A tyrosine on one of the target's helices stood out at this site, amid a stretch of leucine, valine and proline bordered by charged side chains. The target was the zinc-binding loop region of a homing endonuclease domain-containing protein from Rhodobacterales. All interfaces here were computer models, and effects on binding were predicted from them rather than measured.

Target sequence: MPQLQFFDFRDNSQQLWDEILATQKDAAQSLAYKLVSEAVRDENGCLLTETTATRKVRFARLQFTAYRFIYCALTETAASSDQVIRHRCHNRRCVNPEHLTIGTKADNKHDDWEYWANGIDRAYLGTVAMHP

Starting minibinder, 79 residues: QNKEERREQRRFIARTIIRIAIRRASGGNNRPEVKRRIRRVIAVFAAAAAADDADDGADAAAIVAELLEEVDRELERLS

This is the structural model for those sequences.
Amino acid sequence: MPQLQFFDFRDNSQQLWDEILATQKDAAQSLAYKLVSEAVRDENGCLLTETTATRKVRFARLQFTAYRFIYCALTETAASSDQVIRHRCHNRRCVNPEHLTIGTKADNKHDDWEYWANGIDRAYLGTVAMHP
Amino acid sequence: QNKEERREQRRFIARTIIRIAIRRASGGNNRPEVKRRIRRVIAVFAAAAAADDADDGADAAAIVAELLEEVDRELERLS
């Protein structure tokens, strides 16, 4: 078997963000800051959009979930299609980038189990907000 | 939502943005570049907030201006 698994393979999502961050970074960050500034703070420090569902945003003729767009633009992260942006506050309407961390689908599933069992970990949210 | 609550919300958002900008700039020995980047990011936030509502925009701009001066003083101390 050849060693093809050693390639640092960039998928379509990573290539898209590579281009955005290389050629449109200021515009993407400006939109991300605008979206965050329009959100309303709740008692957990979440920044909530006005929709009842996860907000969508258009940029560069593409559509993103707002929280994924905000995370990638502000942290300059080229997330792969296999990576998810985890809501450590367990609120999918939240766009507070300090409540968001990148991870795997398995991480996200574990987060759901932890929330079901233990609720929101407010001590951890304070840690994430300071050390993303 | 009363005026004081709106002002505290804007301050919270501005501090959140400042922390993110500082973390993106941290680890370098290029402090003047760090300051310019943080100021540009905050200025973009203030302009975006002001475009949505003139009264709310003016309050947001004042809060951001205060925070910009505070950040600038802290970065000066670190240099």

The binder's first helix made most of the initial contacts. Its F12 lay against target R41, G45 and L47, I17 against the tyrosine, Y33, and I20 against L74, P97 and E98, while its arginines paired with target E76 and E98. The second helix added contacts around target Y33, S37 and E76.

In round 1, A21F ranked better than the start and was kept. The alanine, on the first helix, had made no steady contact, whereas the phenyl ring reached target Q29 and L74. The added burial probably outweighed the loss of a hydrogen bond from binder R24 to the backbone of target T75.

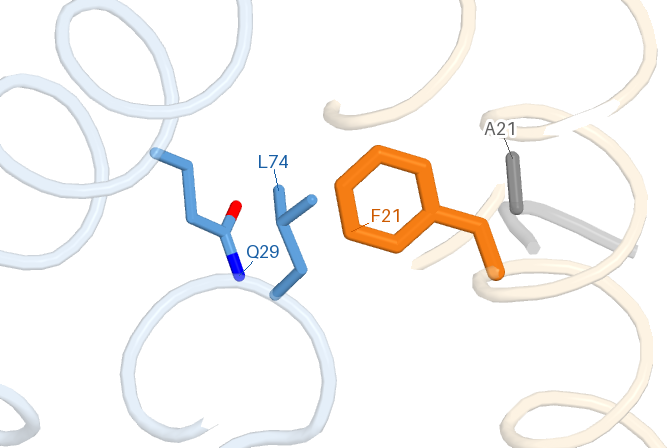
A21F beside target Q29 and L74, with the old side chain gray, the new one orange and target residues blue. The close-ups each come from a single predicted structure, whose polar contacts are dashed; the text counts only contacts that most of the models share.

Round 2 tried I20F, which ranked lower than the best design so far and was dropped. Isoleucine had rested on target L74, P97 and E98; with phenylalanine, the binder could not be placed reliably. A larger, rigid ring may not have fitted there.

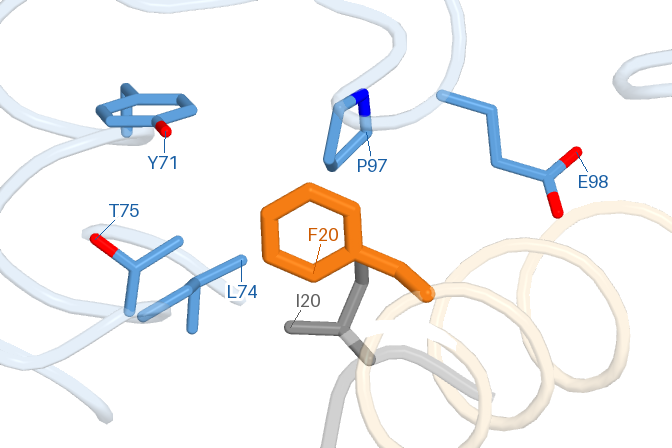
I20F among target Y71, L74, T75, P97 and E98.

G27K, in round 3, was predicted to be helpful and was carried forward. Neither residue, at the end of the first helix, touched the target steadily, and binder R40 lost a contact with target D26. The contacts did not explain the gain.

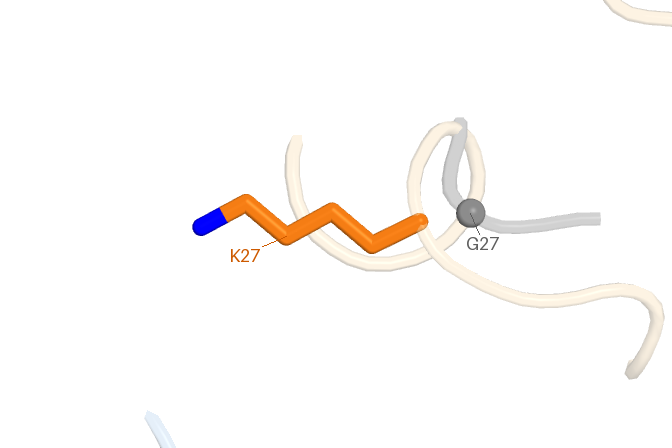
G27K, with no target residue near enough to draw.

With F12W in round 4, the design ranked far worse. Phenylalanine had packed against target R41, G45 and L47, and the variant had no convincing binding mode. I suspect the bulkier indole suited that patch poorly, and F12 stayed.

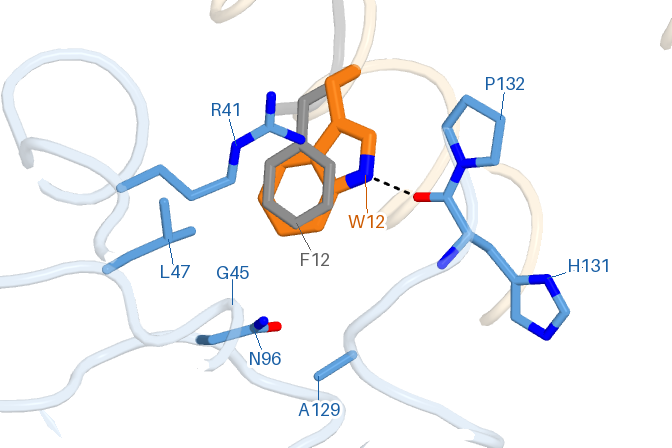
F12W near target R41, G45, L47 and N96.

Round 5 introduced Q9V, early in the first helix, and ranked far lower. Glutamine had hydrogen-bonded to the backbone of target A39 and R41, which a valine side chain cannot do. Losing that anchor could explain why the variant's placement was uncertain. It was discarded.

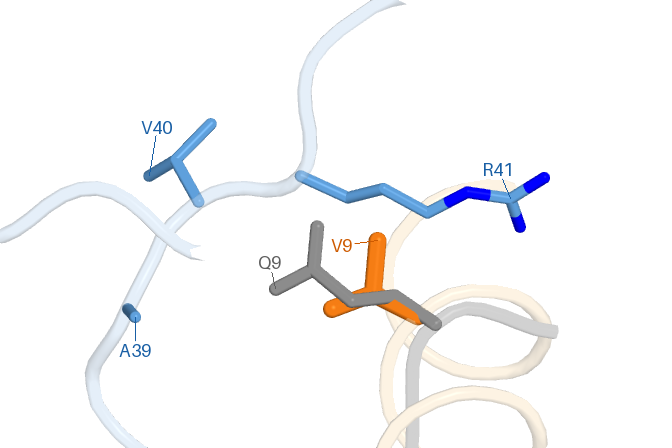
Q9V beside target A39, V40 and R41.

Round 6 combined F12E, V41A and F45Y, a set predicted to be very harmful and not kept. No dependable complex emerged. Glutamate put a charge in place of the ring covering target L47, while on the second helix V41 had packed against target Y33 and F45 had grazed it. The blame could not be divided among them.

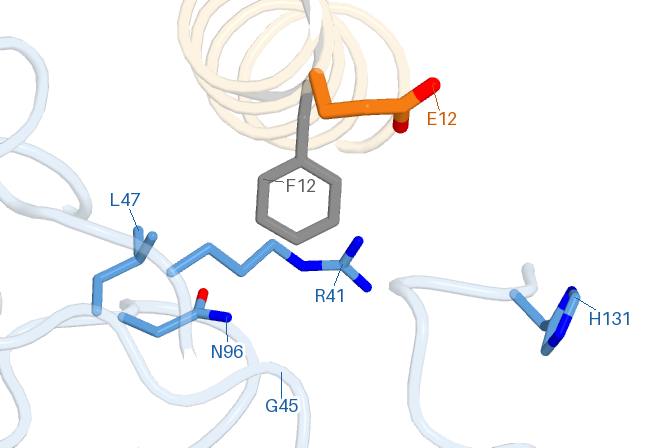
F12E with target R41, G45, L47, N96 and H131.

Q9H and R24Q together ranked higher in round 7, and both were retained. Histidine preserved hydrogen bonding to the target backbone, now at S37 and A39. Glutamine at binder position 24 still bonded to the backbone of target T75 but gave up the salt bridge to E76. That bridge thus seemed dispensable, although neither change could be credited alone.

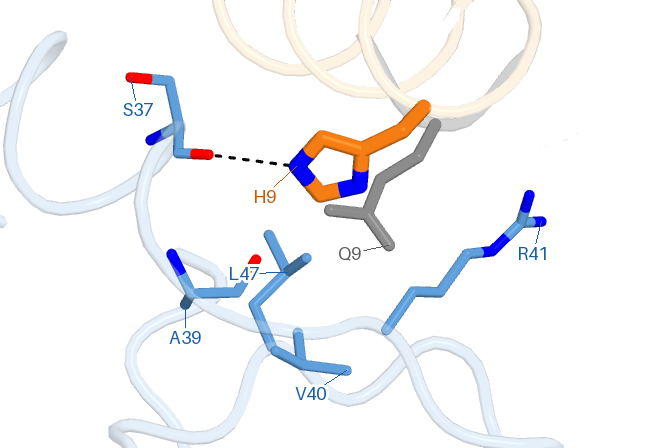
Q9H alongside target S37, A39, V40 and R41.

In round 8, R23H with R37T ranked far worse and was set aside. Histidine lay against target M130, as arginine had. On the second helix, threonine lost the salt bridge to target E76 and the hydrogen bond to Q29, which it now only brushed. Those losses may have mattered more than removing a positive charge near target K25, but the two changes were not tested separately.

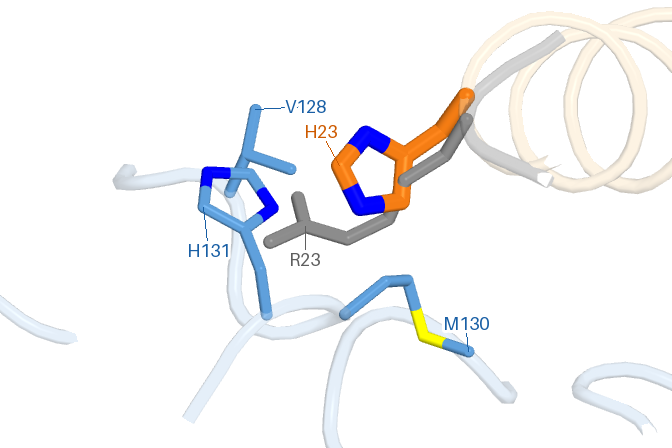
R23H near target V128, M130 and H131.

Round 9 brought R10H, F12W and T16A, and the result ranked far lower. Histidine gained hydrogen bonding to target Y33, and tryptophan still met R41 and L47, but alanine no longer reached P97. Binder I20 and F21 also came away from target L74, suggesting a disturbance further along the helix. None of the three was kept.

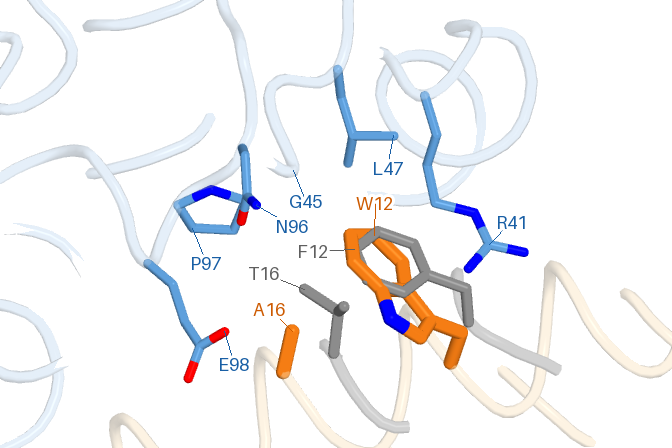
F12W and T16A with target R41, L47, P97 and E98.

F45M, on the second helix, was predicted to be harmful in round 10 and was not adopted. The flexible methionine packed against target Y33, which phenylalanine had only skimmed, so the contacts offered no clear reason for the drop.

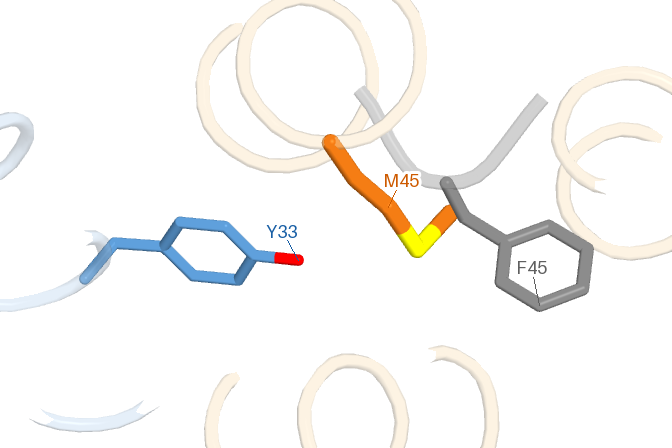
F45M next to target Y33.

Round 11 tested F12Q, R23N and V44I, which ranked far worse and were dropped. The original residues had rested on target R41 and L47, on M130, and on Y33, respectively. The variant could not be positioned with confidence; losing the ring at binder position 12 was one plausible cause among several.

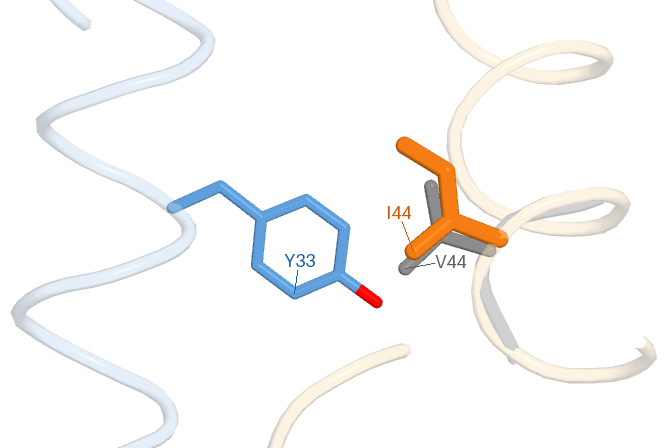
V44I beside target Y33, with the variant laid onto the earlier design's pose.

F12W paired with A49D ranked far below the best design so far in round 12. Tryptophan contacted target G45 as well as R41 and L47, while position 49, on the binder's second helix, made no steady contact before or after. Nothing in those contacts accounted for the fall, and neither change survived.

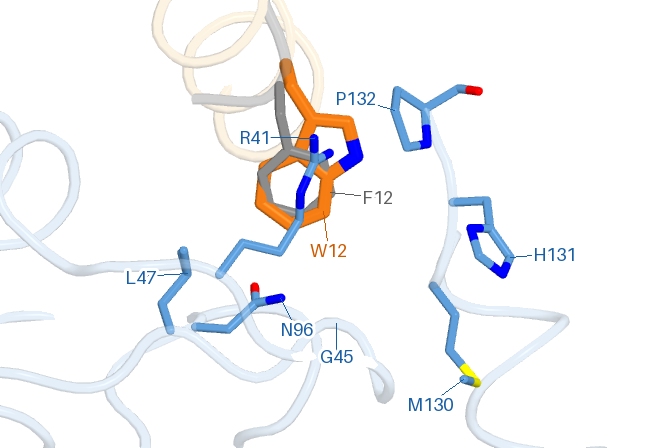
F12W amid target R41, G45, L47, N96 and M130.

In round 13, F12W alone was predicted to be very harmful and was again discarded. The indole kept phenylalanine's partners, target R41 and L47, but binder T16 lost target P97, I20 lost L74, and F21 lost Q29. Accommodating the larger ring apparently came at the expense of packing along the rest of the helix.

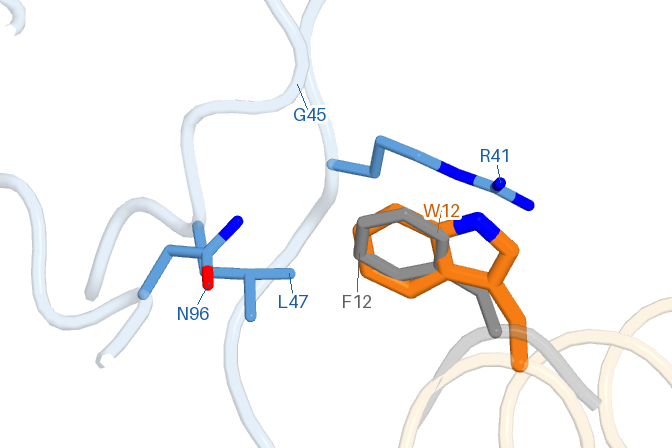
F12W against target R41, G45, L47 and N96.

Round 14 joined R10H to F12W and also ranked far lower. Histidine hydrogen-bonded to target Y33, where arginine had had no steady partner, and tryptophan stayed on R41 and L47. Binder T16, I20 and F21 suffered the same losses as in round 13, for which the new bond evidently could not compensate. The pair was dropped.

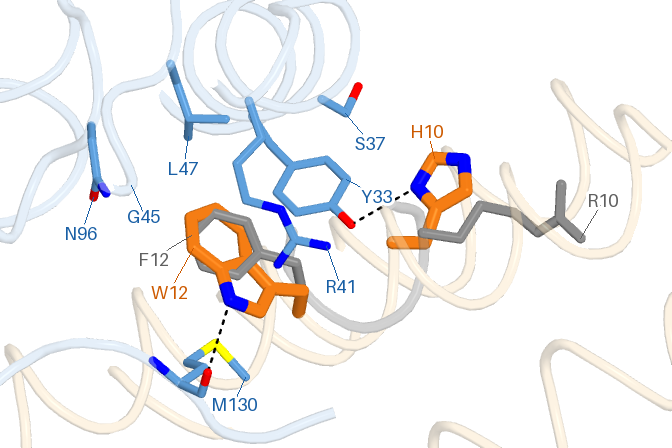
F12W and R10H with target Y33, S37, R41 and L47.

I13V, I20A and F45M ranked better together in round 15 and were all kept. Valine held on to target Y33, V36 and S37 but released L47; alanine retained P97 but not L74 or M130; and methionine settled against Y33. The binder shifted, bringing its F12 onto target G45, T16 onto N96 and F21 onto E76. In exchange, F21 left target Q29 and L74, and binder Q24 lost its bond to the T75 backbone. Smaller side chains may have let the first helix reseat. Since F45M alone had ranked worse, the gain presumably depended on its companions or on the combination.

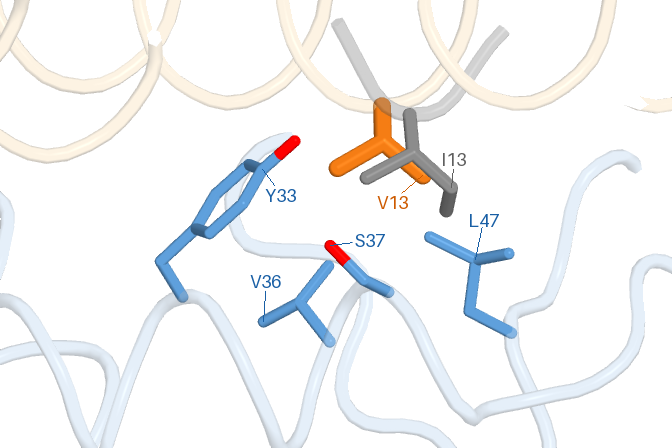
I13V among target Y33, V36, S37 and L47.

Round 16 tried A20P, which ranked far worse and was rejected. Proline touched target E98 as well as P97, but binder R23 lost its hydrogen bond to the backbone of target L100, and Q24 its bond to target Y71. Proline lacks the amide hydrogen that a helix relies on, so it probably distorted this stretch.

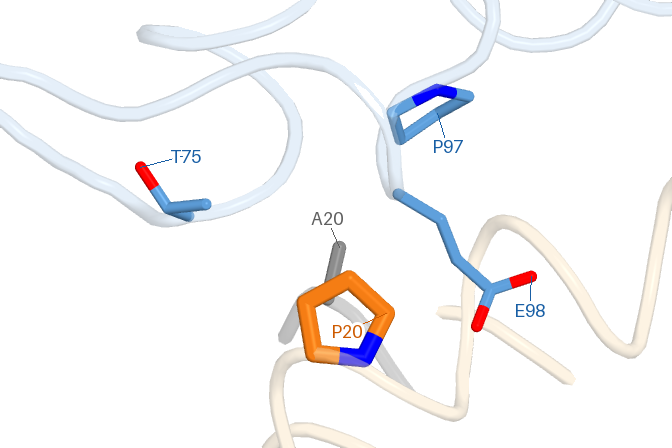
A20P near target T75, P97 and E98.

The best design overall came from round 15 and carried Q9H, I13V, I20A, A21F, R24Q, G27K and F45M. It ranked far better than the start, with a confidently predicted interface.

Final sequence: QNKEERREHRRFVARTIIRAFIRQASKGNNRPEVKRRIRRVIAVMAAAAAADDADDGADAAAIVAELLEEVDRELERLS

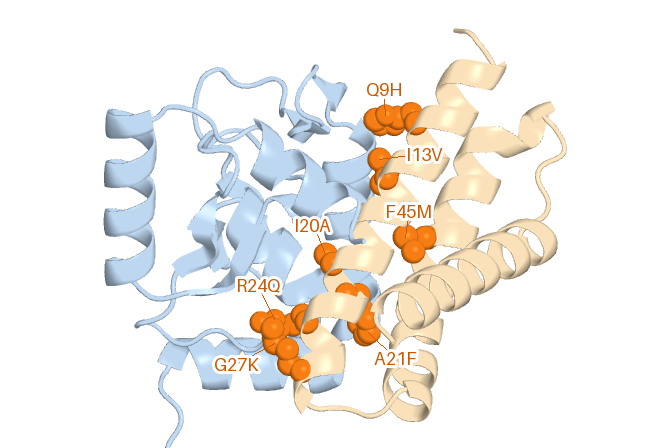
The whole final complex, with the target pale blue, the binder pale orange and side chains that differ from the start as orange spheres.

Against this target, the predictions favored one closely seated helix with a largely nonpolar middle and hydrogen bonds at both ends. The clearest preference was for phenylalanine at binder position 12, over target R41, G45 and L47. Position 9 did best with a polar side chain that could bond to the target backbone around A39, and position 21 with an aromatic ring rather than alanine. Valine at 13 and alanine at 20 were favored as a set with methionine at 45, which joined binder I17 around target Y33. Toward the far end, the best model had binder R23 and Q24 bonding to the target's L100 backbone and Y71, and second-helix R37 and R40 pairing with target E76 and D26.

The predictions argued against tryptophan at binder position 12, valine at 9, and phenylalanine or proline at 20. Combinations that made position 12 polar, or replaced both R23 and R37, also ranked far lower. Added local contact was often no help, particularly when contacts elsewhere along the helix gave way.